# Fitting a minibinder to a HigA2-like protein from Neorickettsia

The binder covers a mixed surface on the HigA2-like helix-turn-helix domain-containing protein from Neorickettsia. A helix presents hydrophobic side chains among charged ones, with loops lying alongside it.

Target sequence: MLKDIVRDDKISEGGEYVDVDRFSISDPSQLSDVRSILVKRISQIIAYNNWSQKYAASLLKIDQPKVSQIKSFKTEGFSLERLLKFFILLGWKVDVRLTK

Starting minibinder, 94 residues: SKAEESAEELIDAGIDLMAALLADDEKAIKKARKEHIKAAGKFLKYNEPEEAKKLPKRAYKKAKKRGIKLGEELFMNHFVTLSTLMMIEYLEQQ

Modelled complex:
Amino acid sequence: MLKDIVRDDKISEGGEYVDVDRFSISDPSQLSDVRSILVKRISQIIAYNNWSQKYAASLLKIDQPKVSQIKSFKTEGFSLERLLKFFILLGWKVDVRLTK
Amino acid sequence: SKAEESAEELIDAGIDLMAALLADDEKAIKKARKEHIKAAGKFLKYNEPEEAKKLPKRAYKKAKKRGIKLGEELFMNHFVTLSTLMMIEYLEQQ
Repeated sequence: MLKDIVRDDKISEGGEYVDVDRFSISDPSQLSDVRSILVKRISQIIAYNNWSQKYAASLLKIDQPKVSQIKSFKTEGFSLERLLKFFILLGWKVDVRLTK
Repeated sequence: SKAEESAEELIDAGIDLMAALLADDEKAIKKARKEHIKAAGKFLKYNEPEEAKKLPKRAYKKAKKRGIKLGEELFMNHFVTLSTLMMIEYLEQQ
């Protein structure tokens, strides 16, 4: 079962960002699931803001084919560290918790 | 102390990885990732994992002096998150 790895952060677009996703990791061997969740969340951020792929590519400092891969929920070619860089560039915080 | 030495090594490795990511330098990222995992493993030998949550302010001050341009809260959050994930990766390798 996944643990919360994305915290409630508000992203303003003339106001407040209402919806936040929560998920968690309960087992270190589930790191591939984390990448899928992060890719999905980045895709949702792009869609929610109605950003073009060209604009999203400029924000994430990648080319448009890479943005297309994100919007198709493809995780290949995206290390966990690279996906976290995207959240840094977007100004999103990400929390990870180890629990017993 | 070994605990403090390992904490400083984790700070340095975390800053190096964040700098490499922000520069989008593939060779630096590969090197910094390997060093971060090693530092995370050494940290775990002498500290409980949650002690890493005490390091972000120190890391931020050092990163700021090195010219990393990122807001304090965002830096501190991602420093801890990356450090925690590297600790997880180290444990997975054991």

At the start, the binder's fourth helix lies across the target's Leu80, Leu84 and Ile88 and follows the loop from Trp92 to Leu98. Its first two helices and their connecting loop meet the target's Glu81, Arg82 and Lys85.

All structures and effects on binding here are a prediction model's presumably reasonable guesses, not measurements. Each variant is made from, and compared with, the best design so far, called the parent sequence.

## 1. L70V, E73K and N77S

In the starting binder, Leu70 rests on target Ile88, and Glu73 forms a salt bridge with target Lys93. Binder Asn77 also touches that lysine and hydrogen bonds to the target's Asp95 and Val94 backbone.

The variant ranks far worse and cannot be placed reliably on the target. Putting lysine opposite lysine while shortening the other side chains could cost both attraction and fit, though these effects cannot be separated.

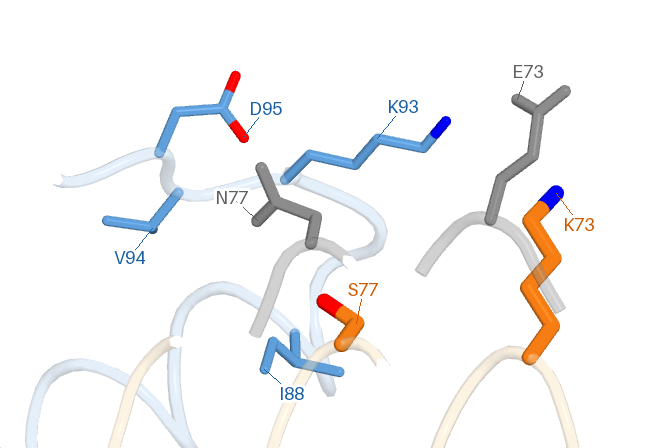
N77S and E73K beside target Ile88, Lys93, Val94 and Asp95, with old side chains gray, new ones orange and target residues blue. In every panel, a dashed line is a polar contact in that particular model; the text follows the consensus of the predictions, so the two can differ.

## 2. H78M and T81Q

On the binder's fourth helix, His78 contacts target Phe87, Ile88 and Val94 and hydrogen bonds to the Trp92 backbone. Binder Thr81 touches target Leu84, Val94 and Val96, bonding to the Val94 backbone.

The pair is predicted to improve binding greatly, and this becomes the parent sequence. Met78 lies against target Lys85 and Ile88, while Gln81 hydrogen bonds to the backbones of both Val94 and Val96. Glutamine's longer reach and its amide, which both donates and accepts hydrogen bonds, plausibly suit this exposed backbone. Still, either change could carry the gain, and contacts shift elsewhere too: binder Leu22 now meets target Lys61.

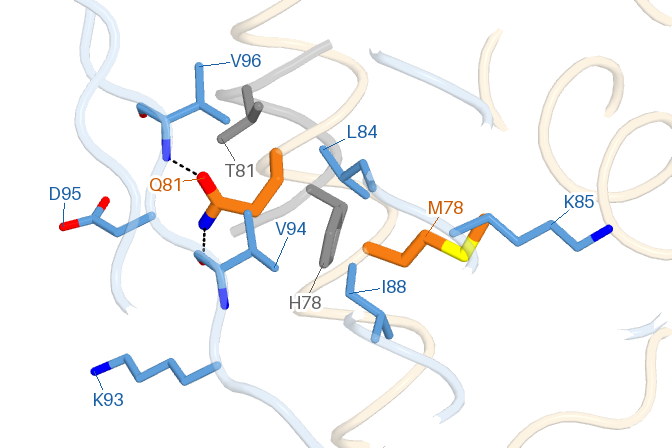
T81Q and H78M with target Leu84, Lys85, Ile88 and Lys93 through Val96.

## 3. Q81E and L82F

These changes replace the binder's backbone-bonding Gln81 and its neighbor Leu82, which sits against target Glu81 and Leu84.

The result ranks far worse, with no dependable binding arrangement. Charged glutamate cannot donate a hydrogen bond and would lie near target Asp95, while phenylalanine may crowd the target helix. Either could be responsible.

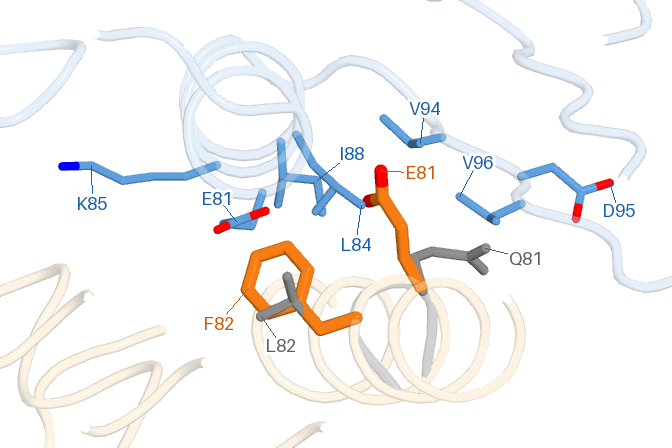
Q81E and L82F laid onto the parent's pose, near target Glu81, Leu84 and Val94 through Val96.

## 4. G14A

Gly14, in the binder's first helix, makes no lasting contact with the target.

With alanine there, the ranking is essentially unchanged, and the parent sequence stays. Ala14 is equally uninvolved, although binder Gln81 gains packing against target Val96 and binder Leu91 loses target Met1. Alanine generally stabilizes helices relative to glycine, but no benefit shows here.

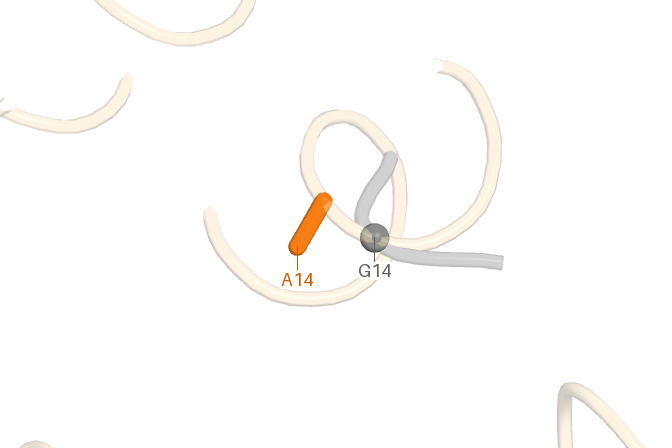
G14A, with no target residue close enough to be drawn.

## 5. M78K, L82M and I88F

Along the binder's fourth helix, Met78 contacts target Lys85 and Ile88, and Leu82 contacts target Glu81 and Leu84. The binder's own Ile88 meets target Lys3 and Leu98.

Together the changes are predicted to impair binding severely, and no convincing complex emerges. Lys78 is a reasonable suspect, since it brings positive charge to a hydrophobic contact beside target Lys85, but the other replacements may also fit poorly.

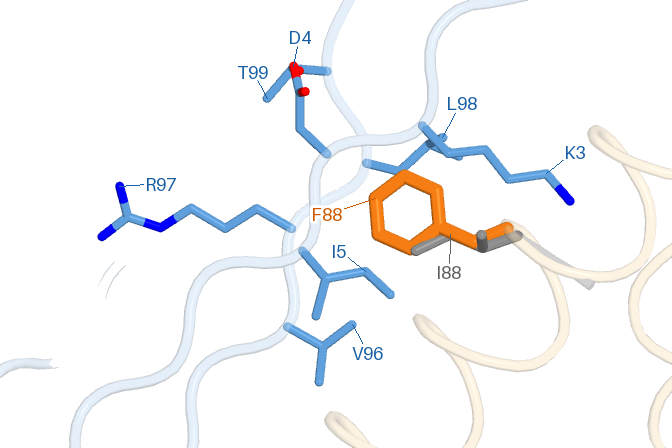
I88F superimposed on the parent's pose, with target Lys3 through Ile5 and Val96 through Thr99.

## 6. L85V and M87L

Binder Leu85 lies against target Leu80 and Glu81, while binder Met87 only grazes target Leu98.

This variant ranks far worse. It still docks, with Val85 touching target Leu80 and Val96, and Leu87 against target Leu98. Surrounding contacts rearrange, bringing binder Glu89 close to the like-charged target Glu81. That repulsion may contribute, as may valine's shorter reach and weaker preference for helices.

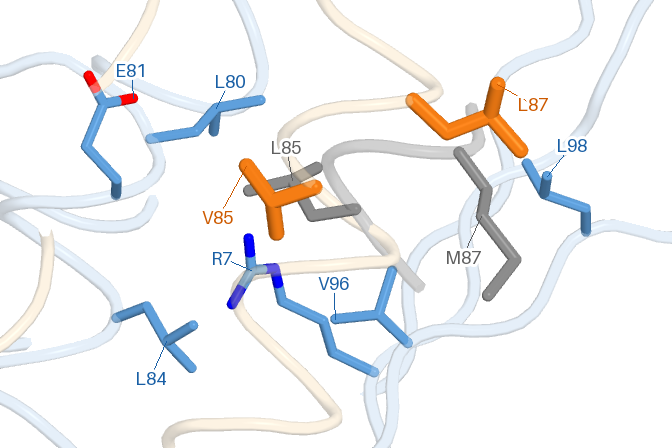
L85V and M87L among target Leu80, Glu81, Leu84, Val96 and Leu98.

## 7. D24S

Asp24, in the loop after the binder's first helix, forms salt bridges with target Lys66 and Arg82. It also touches target Ile62 and sits near the like-charged Asp63.

This single change ranks far worse, leaving the binder's placement uncertain. Serine is shorter and neutral, so the likely cause is the loss of the salt bridges, which apparently outweigh any repulsion from Asp63.

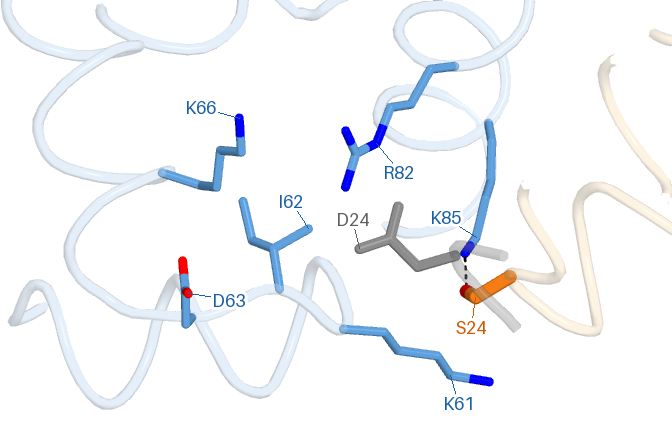
D24S beside target Ile62, Asp63, Lys66 and Arg82.

## 8. I29S, M78F and E92R

Binder Met78 rests on target Lys85 and Ile88. The binder's Ile29 and Glu92 are peripheral, just brushing target Arg82 and Pro28, respectively.

The combination ranks better, and all three changes enter the parent sequence. Phe78 keeps methionine's partners and adds target Leu84. Ser29 has no persistent contact, and Arg92 only skims target Leu31. Fuller coverage of the hydrophobic patch by the ring is the most visible explanation, although no variant isolates it.

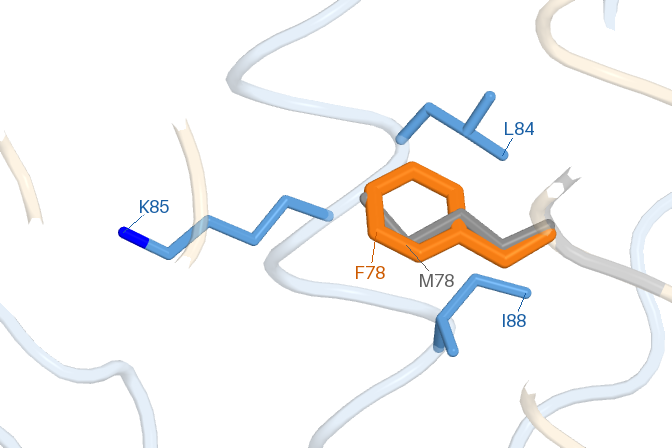
M78F against target Leu84, Lys85 and Ile88.

## 9. L22D and N77F

Binder Leu22 contacts target Lys61 and Leu89. Binder Asn77 now touches target Ile88 while hydrogen bonding to the Val94 backbone.

Predicted binding is sharply impaired, and the model finds no trustworthy placement. Aspartate would put a charge against a leucine, and phenylalanine cannot supply asparagine's hydrogen bond, so both sites may be mismatched.

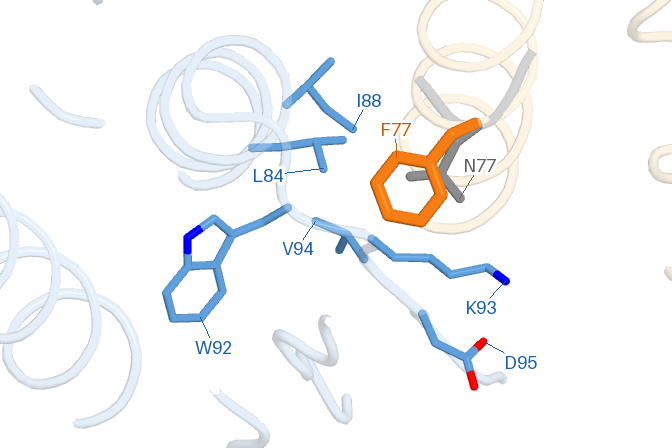
N77F overlaid on the parent's pose, near target Ile88 and Trp92 through Asp95.

## 10. L22V, Q81M and L82T

Here the binder gives up Leu22, against target Lys61 and Leu89; Gln81, bonded to the target's Val94 and Val96 backbone; and Leu82, against target Glu81 and Leu84.

The variant ranks far below the parent sequence and has no well-defined complex. Methionine approximates glutamine's length without its amide, and both leucines become shorter. Lost hydrogen bonds and looser packing are both plausible causes.

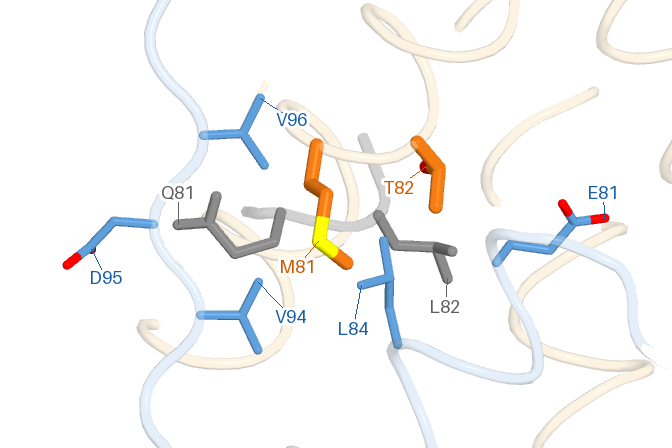
Q81M and L82T with target Glu81, Leu84 and Val94 through Val96.

## 11. L74A

Leu74, early in the binder's fourth helix, leans on target Ile88.

Alanine is predicted to improve binding and is carried forward. Ala74 hardly reaches that isoleucine, and the binder's Pro49 and Leu91 lose contact with target Leu98. The contacts do not explain the gain, though a smaller side chain might let the helix settle more comfortably.

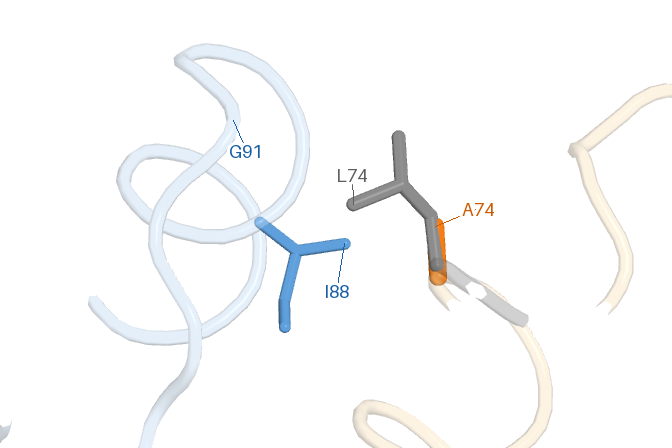
L74A near target Ile88 and Gly91.

## 12. D24H, L70F and F78W

Binder Asp24 pairs with target Lys66 and Arg82, binder Leu70 lightly touches target Leu89, and binder Phe78 covers target Leu84, Lys85 and Ile88.

This set ranks far worse, without a reliable docking position. Removing the negative charge at position 24 could be enough, as D24S suggests, so little can be concluded about the two bulkier replacements.

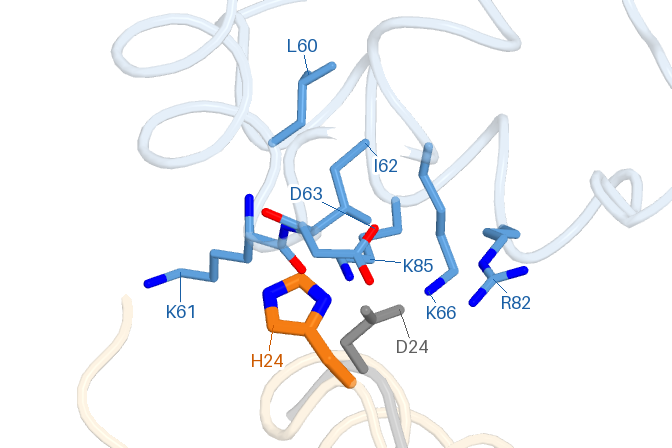
D24H laid onto the parent's pose, beside target Ile62, Asp63, Lys66 and Arg82.

## 13. R92I

In the current parent sequence, Arg92 contacts target Leu2 from near the binder's C-terminus.

Isoleucine ranks about the same, so arginine stays. Ile92 touches target Pro28 instead, and binder Leu22 loses its contact with target Leu89. Similar results from such different side chains suggest a tolerant edge position.

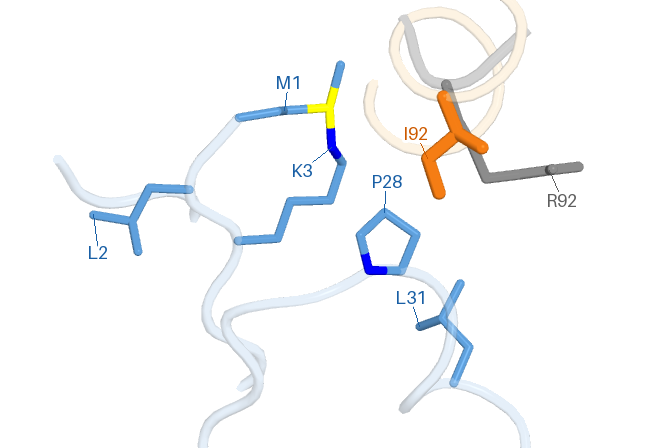
R92I with target Met1 through Lys3, Pro28 and Leu31.

## 14. D24F and Q81F

Phenylalanine replaces both binder Asp24, the partner of target Lys66 and Arg82, and binder Gln81, which bonds to the target's Val94 and Val96 backbone.

The changes are predicted to impair binding heavily, and no credible pose remains. The rings can form neither the salt bridges nor those hydrogen bonds, and added hydrophobic area apparently does not compensate.

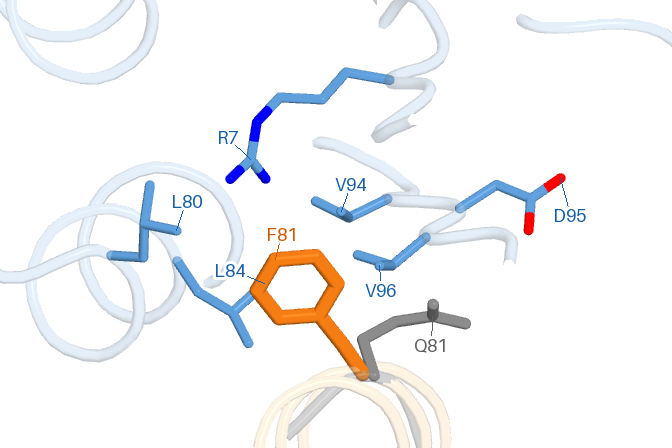
Q81F superimposed on the parent's pose, near target Leu80, Leu84 and Val94 through Val96.

## 15. E26M, Q81T and L82R

Binder Glu26 now makes only marginal contact with target Arg82. Binder Gln81 lies along target Val94 through Val96, and binder Leu82 meets target Glu81 and Leu84.

The variant ranks far worse, and its position on the target is unresolved. Threonine at 81 allowed docking in the starting design, so that reversion seems an incomplete explanation. The new arginine could pair with target Glu81, but burying its charge against Leu84 may cost more.

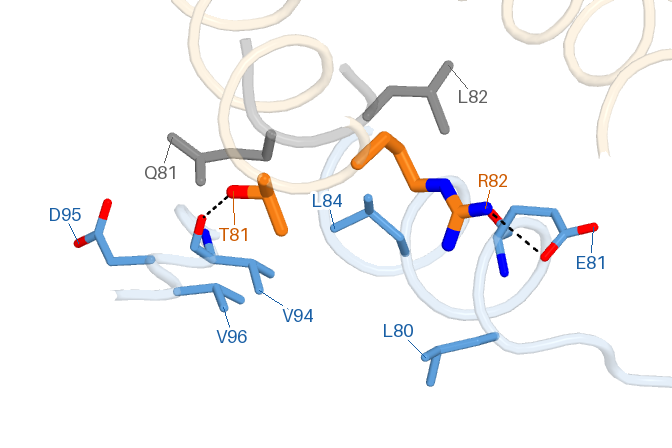
Q81T and L82R beside target Leu80, Glu81, Leu84 and Val94 through Val96.

## 16. L22W, F78W and L85T

Binder Leu22 touches target Lys61 and Leu89, while binder Phe78 spans target Leu84, Lys85 and Ile88. Binder Leu85 sits among target Leu80, Leu84 and Val96.

A large impairment of binding is predicted, with no secure placement. The tryptophans may be too bulky, and threonine brings a hydroxyl into a hydrophobic cluster. Both variants containing F78W fare badly, but neither tests it alone.

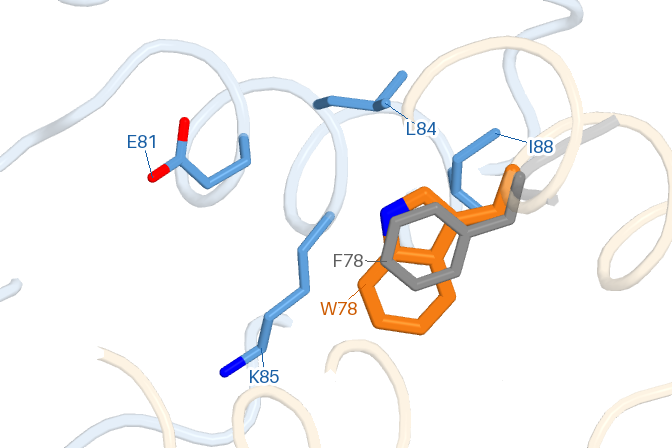
F78W overlaid on the parent's pose, with target Glu81, Leu84, Lys85 and Ile88.

## The resulting design and what the target favors

The best design is variant 11, which carries I29S, L74A, H78F, T81Q and E92R relative to the start. It ranks far better than the starting binder, and its interface is predicted with confidence.

Final sequence: SKAEESAEELIDAGIDLMAALLADDEKASKKARKEHIKAAGKFLKYNEPEEAKKLPKRAYKKAKKRGIKLGEEAFMNFFVQLSTLMMIEYLRQQ

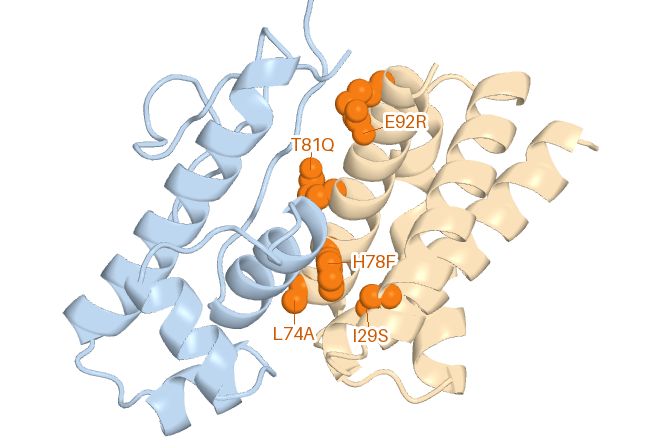
The whole final complex, with the target pale blue, the binder pale orange and side chains that differ from the start as orange spheres.

The predictions favor a binder helix with a hydrophobic strip against the target helix. Binder Phe78, Leu82 and Leu85 surround target Leu84, while binder Thr84 and Ile88 extend the contact to target Val96 and Leu98. Beside that strip, the favored side chains are amides: binder Asn77 and Gln81 hydrogen bond to the target's loop backbone. These preferences come mostly from combined changes, so individual contributions remain uncertain.

At the target's charged patch, the clearest preference is for aspartate at binder position 24, facing target Lys66 and Arg82. Binder Arg33 pairs with target Glu81, and binder Leu21 and Leu22 add packing nearby. Alanine is favored over leucine at binder position 74, while positions 14 and 92 appear tolerant.

The predictions argue against removing the charge at 24, replacing the amides at 77 and 81, or putting charged or shorter side chains at the hydrophobic positions 22, 78, 82 and 85. Extra bulk is no general remedy, since every variant with tryptophan at 22 or 78, or phenylalanine at 82, ranks far worse.